A proline, set between a cysteine and a glycine in a surface loop, is the landmark of this site on a thioredoxin family protein from Thermoleophilia. The designed partner is a 75-residue minibinder. All structures here come from modelling and all outcomes from scoring the modelled interfaces, so nothing is measured.

Target sequence: MSAAPITARRRQLHTSTSVANGRRCRCRRTGQMTEMRIELLYFEGCPGYERVLPALRAAVRAAGVDDDVELRAVETVADAEECRFLGSPTIRIDGQDVEPGAAARSDFGLKCRLYRDAEGATSQPSEKLIRDALARAAGRR

Starting binder: MKNLNLKVDVEKMTFSEAKSLAKEMKEQGFESEEEIESYLKMFKDNGIDISFPEGSYDEQLDKMIEFLDALEKQQ

Predicted complex (target, then binder):
Amino acid sequence: MSAAPITARRRQLHTSTSVANGRRCRCRRTGQMTEMRIELLYFEGCPGYERVLPALRAAVRAAGVDDDVELRAVETVADAEECRFLGSPTIRIDGQDVEPGAAARSDFGLKCRLYRDAEGATSQPSEKLIRDALARAAGRR
Amino acid sequence: MKNLNLKVDVEKMTFSEAKSLAKEMKEQGFESEEEIESYLKMFKDNGIDISFPEGSYDEQLDKMIEFLDALEKQQ
């Protein structure tokens, strides 16, 4: 079928299942894996990431993205250097940091991250920063 | 007189930005010394050198916010 009985239910909120078989075959994992990869990297010494997660999930849903947020704890300086962690929290969409210009930075570390906008400074990314990054990722597809 | 010691590098951060970060620290609170050290490092890396005296960090953050507010008004 239409090897995609899942697509026959296109107005369902969640897409589909594995292609293995029948209704058990509809593979939500496949749908999630083919749309967008959203990562929240955090350091437990910086508590602000817990407040970001619900805001990030809301922004993802508002953008019409069905994929879930992957949490990644960064626990050591070596891990931070290896994954190019600019501090907690870091949000990546399809591997790209939500903050423009972040790819040029090399100040990796097991630390809290400063975010700035026109009205102030915070230790978490703004809703606008997240929303703009989601829009850019959608436009690249 | 073991009070808040605060230096701000205005080329890196404005008093208004520093105040907004201090308010965020107070709002989030701290559950460990590691959390305090991590925020202090973030401040220092961005031009704000703070030492909290002994006692309640909530009270010291209130004094920091009040001090920054006064400095902002002098501009």
């Amino acid at each position: 079928m239409s090897a995609a009985p899942i697509t026959a239910r296109r107005r369902q909120l969640h897409t589909s299942t594995s292609v293995a078989n029948g209704r058990r075959c509809r593979c939500r994992r496949t749908g999630q894996m083919t749309e967008m990869r959203i990562e929240l990297l955090y350091f437990e010494g910086c508590p602000g990431y817990e407040r970001v997660l619900p805001a990030l999930r809301a922004a993802v849903r508002a953008a019409g993205v069905d994929d879930d947020v992957e949490l990644r704890a960064v626990e050591t300086v070596a891990d931070a250097e290896e994954c190019r962690f600019l501090g907690s929290p870091t949000i990546r969409i399809d591997g790209q940091d939500v903050e423009p210009g972040a790819a040029a930075r090399s100040d990796f570390g097991l630390k809290c991250r400063l975010y700035r906008d026109a009205e102030g400074a915070t230790s978490q990314p703004s809703e606008k920063l997240i929303r703009d990054a989601l829009a850019r990722a959608a436009g690249r597809r | 007189m073991k009070n808040l010691n605060l230096k701000v590098d205005v080329e890196k951060m404005t008093f208004s930005e520093a105040k907004s970060l201090a308010k965020e620290m107070k709002e989030q609170g701290f559950e460990s010394e590691e959390e305090i050290e991590s925020y202090l490092k973030m401040f220092k890396d961005n031009g704000i050198d703070i030492s909290f005296p002994e006692g309640s960090y909530d009270e010291q953050l209130d004094k920091m916010i009040e001090f920054l507010d006064a400095l902002e008004k002098q501009q």

At the start, the binder's first helix lies along target residues R116 to S123, with E17 forming a salt bridge to R116. Its second helix runs from the proline, target P47, across to target C112 and L114. Each trial makes two replacements in the baseline, the best design so far.

Trial 1 makes E27A and M42I, and comes out behind in the prediction. Binder position 27, in the first helix, has no steady contact as either residue. In the second helix, I42 keeps the methionine's contacts with target C112 and S123 but trades L114 for P47. The binder shifts, gaining some contacts and losing others, with no clear cause for the setback.

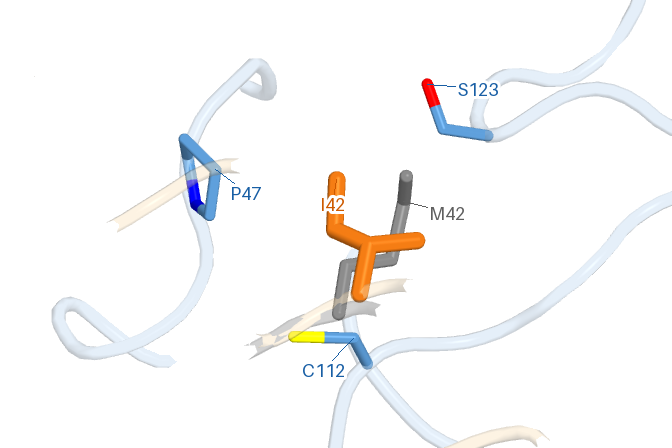
M42I beside target P47, C112 and S123, with the old binder laid onto the new pose; old side chains are gray, new ones orange and target residues blue. Throughout, dashed lines are the polar contacts of just the one model drawn; the description keeps to bonds found in a majority of the models.

Trial 2, Q28N with M42V, is predicted to improve binding. N28, in the first helix, rests against target R51 as the glutamine did, and V42 exchanges target L114 for P47. As the pose shifts, binder S38 reaches target P47 and K41 reaches F43, while Y39 loses its hydrogen bond to S123. Valine touches the same residues as isoleucine did, so its smaller size or the shorter amide at 28 may be what helps. Both replacements enter the baseline.

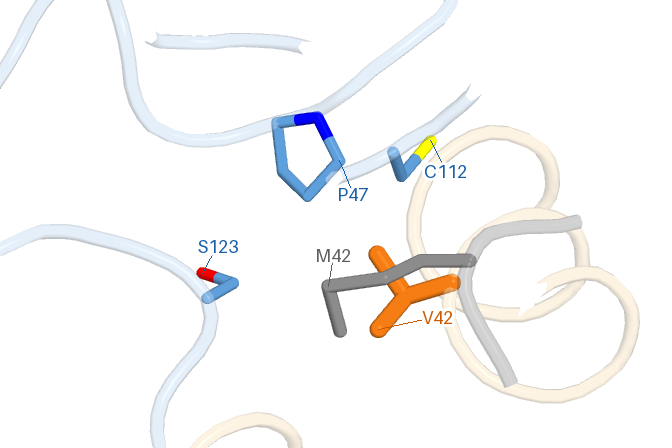
M42V with target P47, C112 and S123, the old binder laid onto the new pose.

With L21F and D45E, trial 3 falls far behind in the prediction. In the first helix, F21 keeps the leucine's contacts with target L114, A121 and T122, adding S123 and a backbone hydrogen bond to A121. In the second, D45 lay against target K111 and hydrogen-bonded to the C112 backbone, whereas E45 only grazes K111. The longer acid may overshoot that backbone, or the ring may displace the binder, which does move.

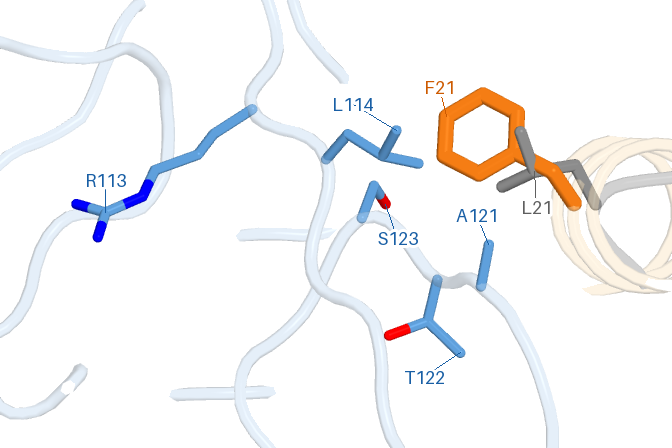
L21F among target L114, A121, T122 and S123.

Trial 4 pairs E35V with D45K and is predicted to bind much more weakly. The model cannot place this variant with confidence. Binder E35, in the second helix, only brushed target R51, so suspicion falls more on K45. Lysine cannot accept a hydrogen bond as aspartate can, and it would bring a positive charge near target K111.

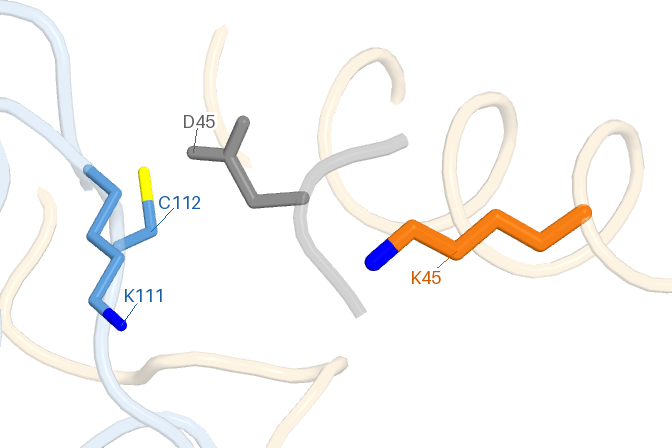
D45K near target K111 and C112, with the variant laid onto the earlier design's pose.

E17M and S38A, in trial 5, are far inferior by the score. No reliable pose emerges. Binder E17 lay against target R116, G120 and A121 and paired with the arginine's charge, which methionine cannot do. S38 touched target C46 and P47. The lost salt bridge is a plausible cause, though the alanine may contribute.

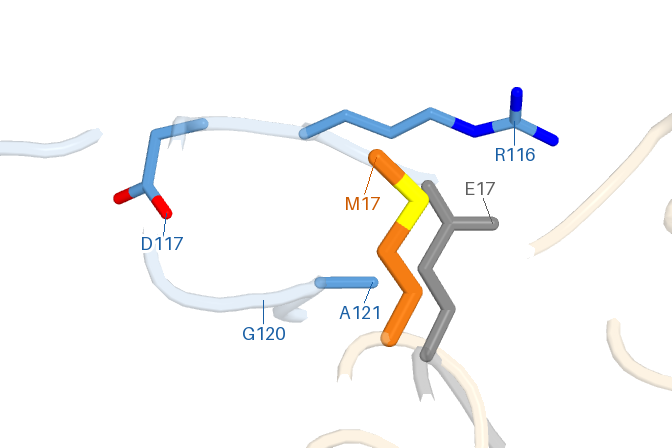
E17M beside target R116, G120 and A121.

In trial 6, E34K and S38G come out ahead in the prediction. Binder E34, in the second helix, had no steady partner, but K34 forms salt bridges with target E44 and E50. G38 gives up the serine's closer contact and just skims target G45, C46, P47 and C112. The lysine suits this acidic patch, and glycine may let the helix settle against the loop, though their shares cannot be separated. Both are carried forward.

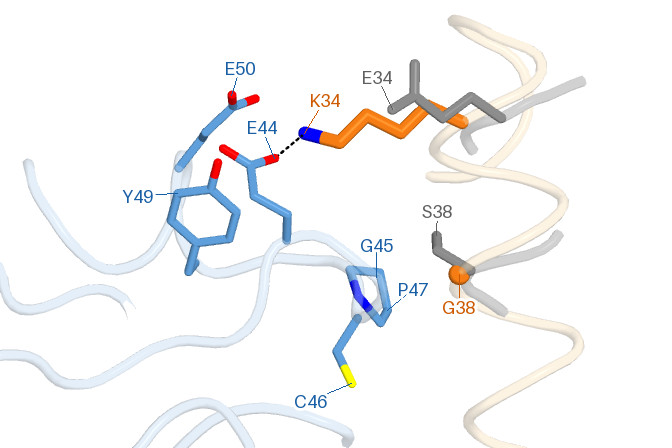
S38G and E34K facing target E44, G45, C46, P47 and E50.

Trial 7 introduces E17F and K34H, which are predicted to impair binding severely. The binder's placement becomes uncertain. Phenylalanine cannot replace the salt bridge from binder E17 to target R116, and histidine, shorter than lysine and mostly neutral, is a poor partner for target E44 and E50. Losing charge pairs on both helices probably explains the result.

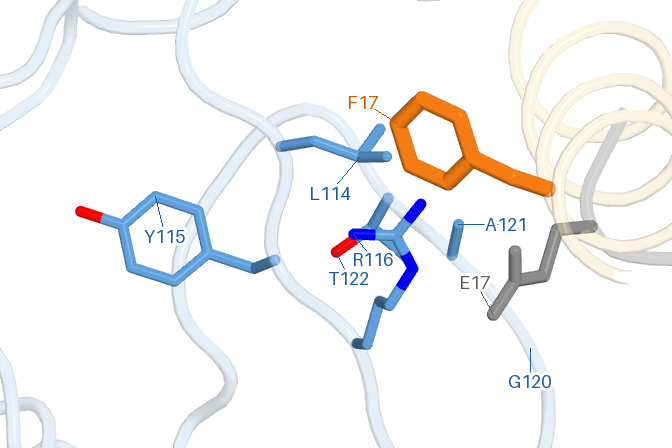
E17F near target R116, G120 and A121, with the variant laid onto the earlier design's pose.

N28W with N46V puts trial 8 far behind in the prediction. The model settles on no trustworthy arrangement. In the baseline, binder N28 touches target R51, and N46, in the second helix, hydrogen-bonds to the target's C112 backbone while lying against L114. Valine has no side-chain group to make that bond, and tryptophan may be too bulky beside the arginine.

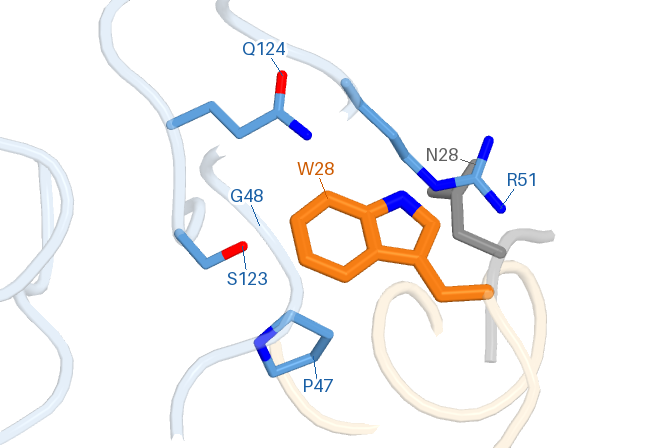
N28W beside target P47, R51 and Q124.

Trial 9, E35M and D45S, is predicted to bind much more weakly. In the current baseline, binder E35 forms a salt bridge with target R51, despite sitting near the like charge of E50. M35 exchanges both for contact with target P47. S45 retains neither the aspartate's contact with target K111 nor its bond to the C112 backbone, and binder K41 loses C46. A new nonpolar contact seems poor compensation for the two acids.

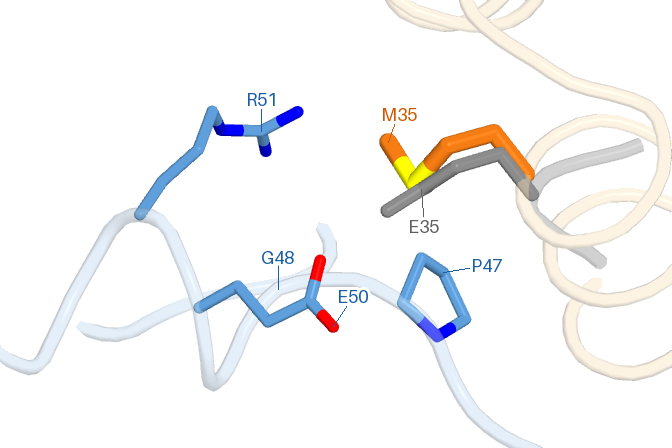
E35M with target P47, E50 and R51.

K41N and I50V make trial 10 inferior by the score. Binder K41, in the second helix, stretches over target F43, C46 and C112. N41 instead touches target K111 and hydrogen-bonds to the L110 backbone, while binder E24 loses T122. Binder position 50, in a strand, has no steady contact either way. The lysine's long carbon chain probably covers this nonpolar patch better than a short amide can.

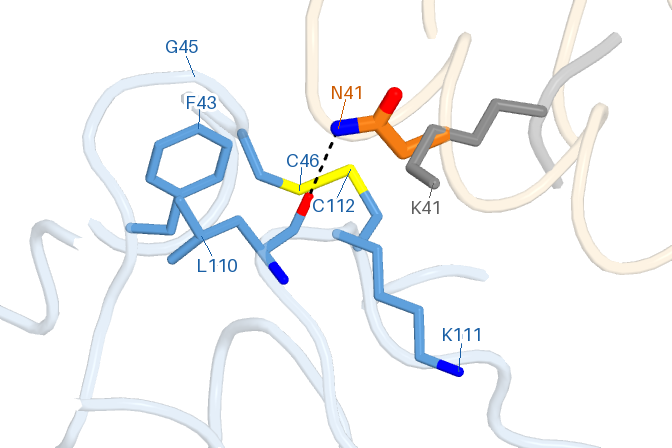
K41N among target F43, C46, L110, K111 and C112.

Trial 11 combines E11D with N28M and is predicted to impair binding sharply. Binder position 11, in a loop, makes no lasting contact before or after, and M28 touches target R51 as the asparagine did. Elsewhere, binder L21 loses target A121, K34 loses its salt bridge to E44, and E35 no longer sits near E50. The longer side chain may nudge the helices, but the local contacts do not account for so large a drop.

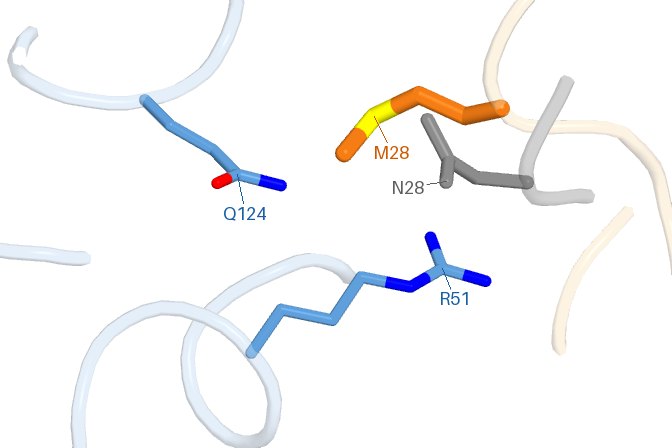
N28M next to target R51 and Q124.

For K12Y and N28F, trial 12, the prediction is much weaker binding. No dependable complex is found. Binder K12, in a loop, hydrogen-bonded to target R116 through its backbone, which tyrosine could in principle also do. That points tentatively to the ring at 28, replacing a small amide beside target R51.

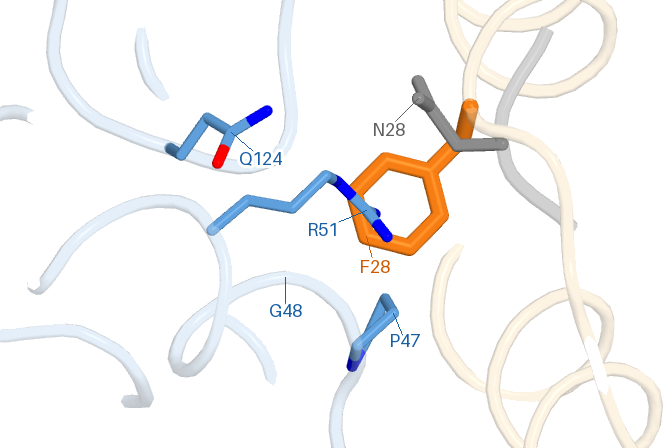
N28F near target P47, R51 and Q124, with the variant laid onto the earlier design's pose.

Trial 13 brings S20Q and N46F, and lands far behind in the prediction. The pose is too uncertain to read. Binder S20, in the first helix, sat against target G120 and A121 and hydrogen-bonded to the A121 backbone, a close fit that glutamine may crowd. Phenylalanine might suit target L114, but it cannot supply the bond from binder N46 to the C112 backbone.

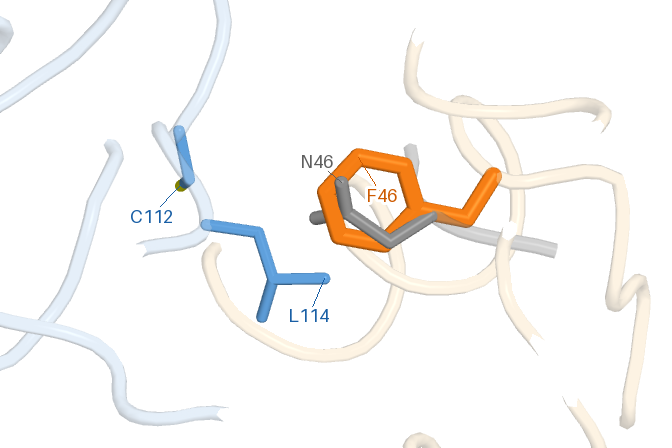
N46F beside target C112 and L114.

G38A and K41Q, in trial 14, are predicted to impair binding greatly. A38 skims the same target residues as the glycine, but Q41 loses the lysine's hold on target F43, C46 and C112. Binder K34 also loses its salt bridge to target E44, and L21 loses A121. New contacts, including a hydrogen bond from binder N46 to target R116, do not make up the difference. The uncovered patch is a likely cause, and the added methyl at 38 may also matter.

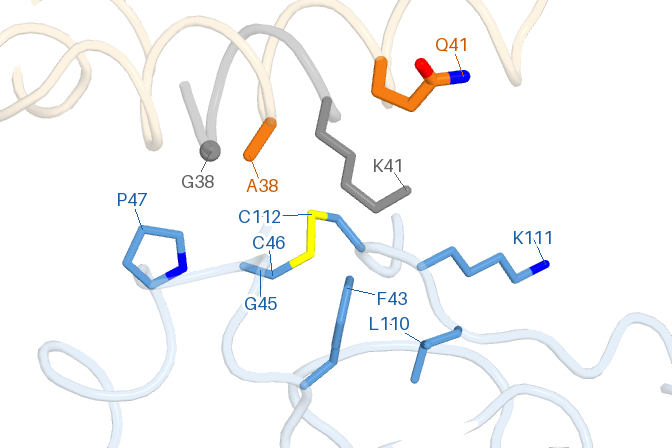
K41Q and G38A with target F43, G45, C46, P47 and C112.

Trial 15 makes G38M and Y39F and is far inferior by the score. M38 reaches target F43, K111 and C112, where glycine only brushed the surface. Binder Y39, its neighbour, lay against target P47 and hydrogen-bonded to R51, but F39 holds no steady contact. The binder shifts, and K34 loses its salt bridge to target E44. Bulk at 38 may lever the helix out of place, and the missing hydroxyl may add to the loss.

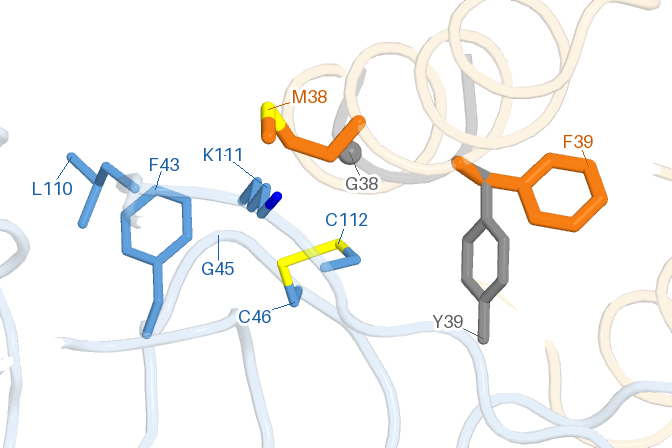
G38M and Y39F with target F43, C46, K111 and C112, the old binder laid onto the new pose.

E35V with Y39F, trial 16, is predicted to bind far more weakly. The model offers no convincing placement. Together these replacements remove two polar partners of target R51, the carboxylate of binder E35 and the hydroxyl of Y39. This suggests that the arginine is better served by polar groups than by nonpolar ones.

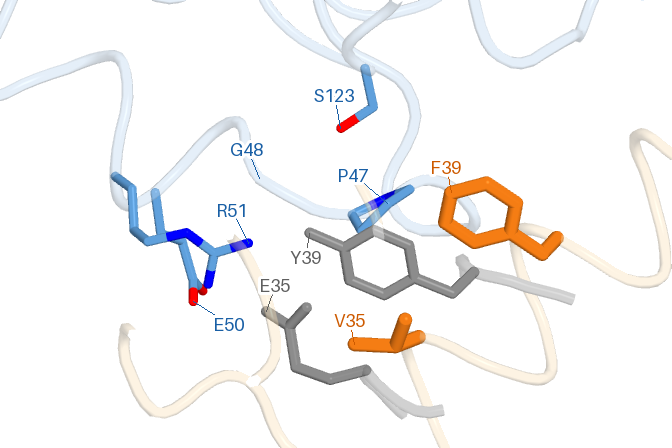
E35V and Y39F near target P47, E50 and R51, with the variant laid onto the earlier design's pose.

The best design overall is that of trial 6, carrying Q28N, E34K, S38G and M42V. It comes out far ahead of the start in the prediction, with a confidently modelled interface.

Final binder: MKNLNLKVDVEKMTFSEAKSLAKEMKENGFESEKEIEGYLKVFKDNGIDISFPEGSYDEQLDKMIEFLDALEKQQ

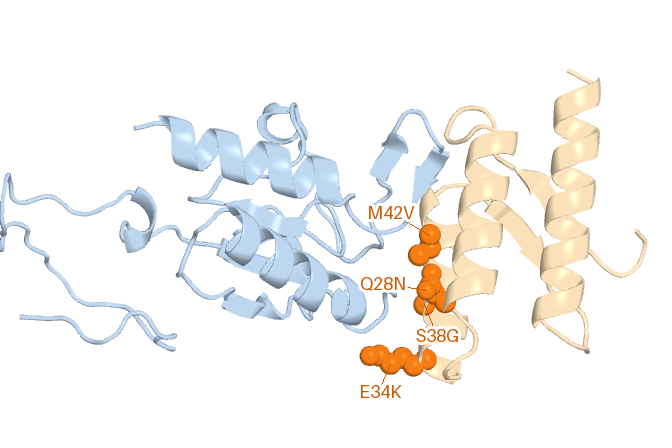
The whole final complex, with the target pale blue, the binder pale orange and the side chains that differ from the start as orange spheres.

The predictions favor a binder that matches the charges around this site, although paired replacements leave each residue's share uncertain. That means glutamate at binder position 17 for target R116, lysine at 34 for target E44 and E50, and glutamate at 35 with tyrosine at 39 for target R51. They also favor short polar side chains that bond to the target's backbone: binder S20 to A121, and binder D45 and N46 to C112. Binder E24, never varied, bonds to target S123.

For the close-fitting surfaces, the favored choices are leucine at binder position 21 against target L114, glycine at 38 and valine at 42 by target P47 and C112, and a long lysine at 41 across target F43 and C46. The predictions argue against large side chains at 28, added bulk at 20 or 38, shorter amides at 41, and exchanging the salt bridges or backbone hydrogen bonds for nonpolar contact.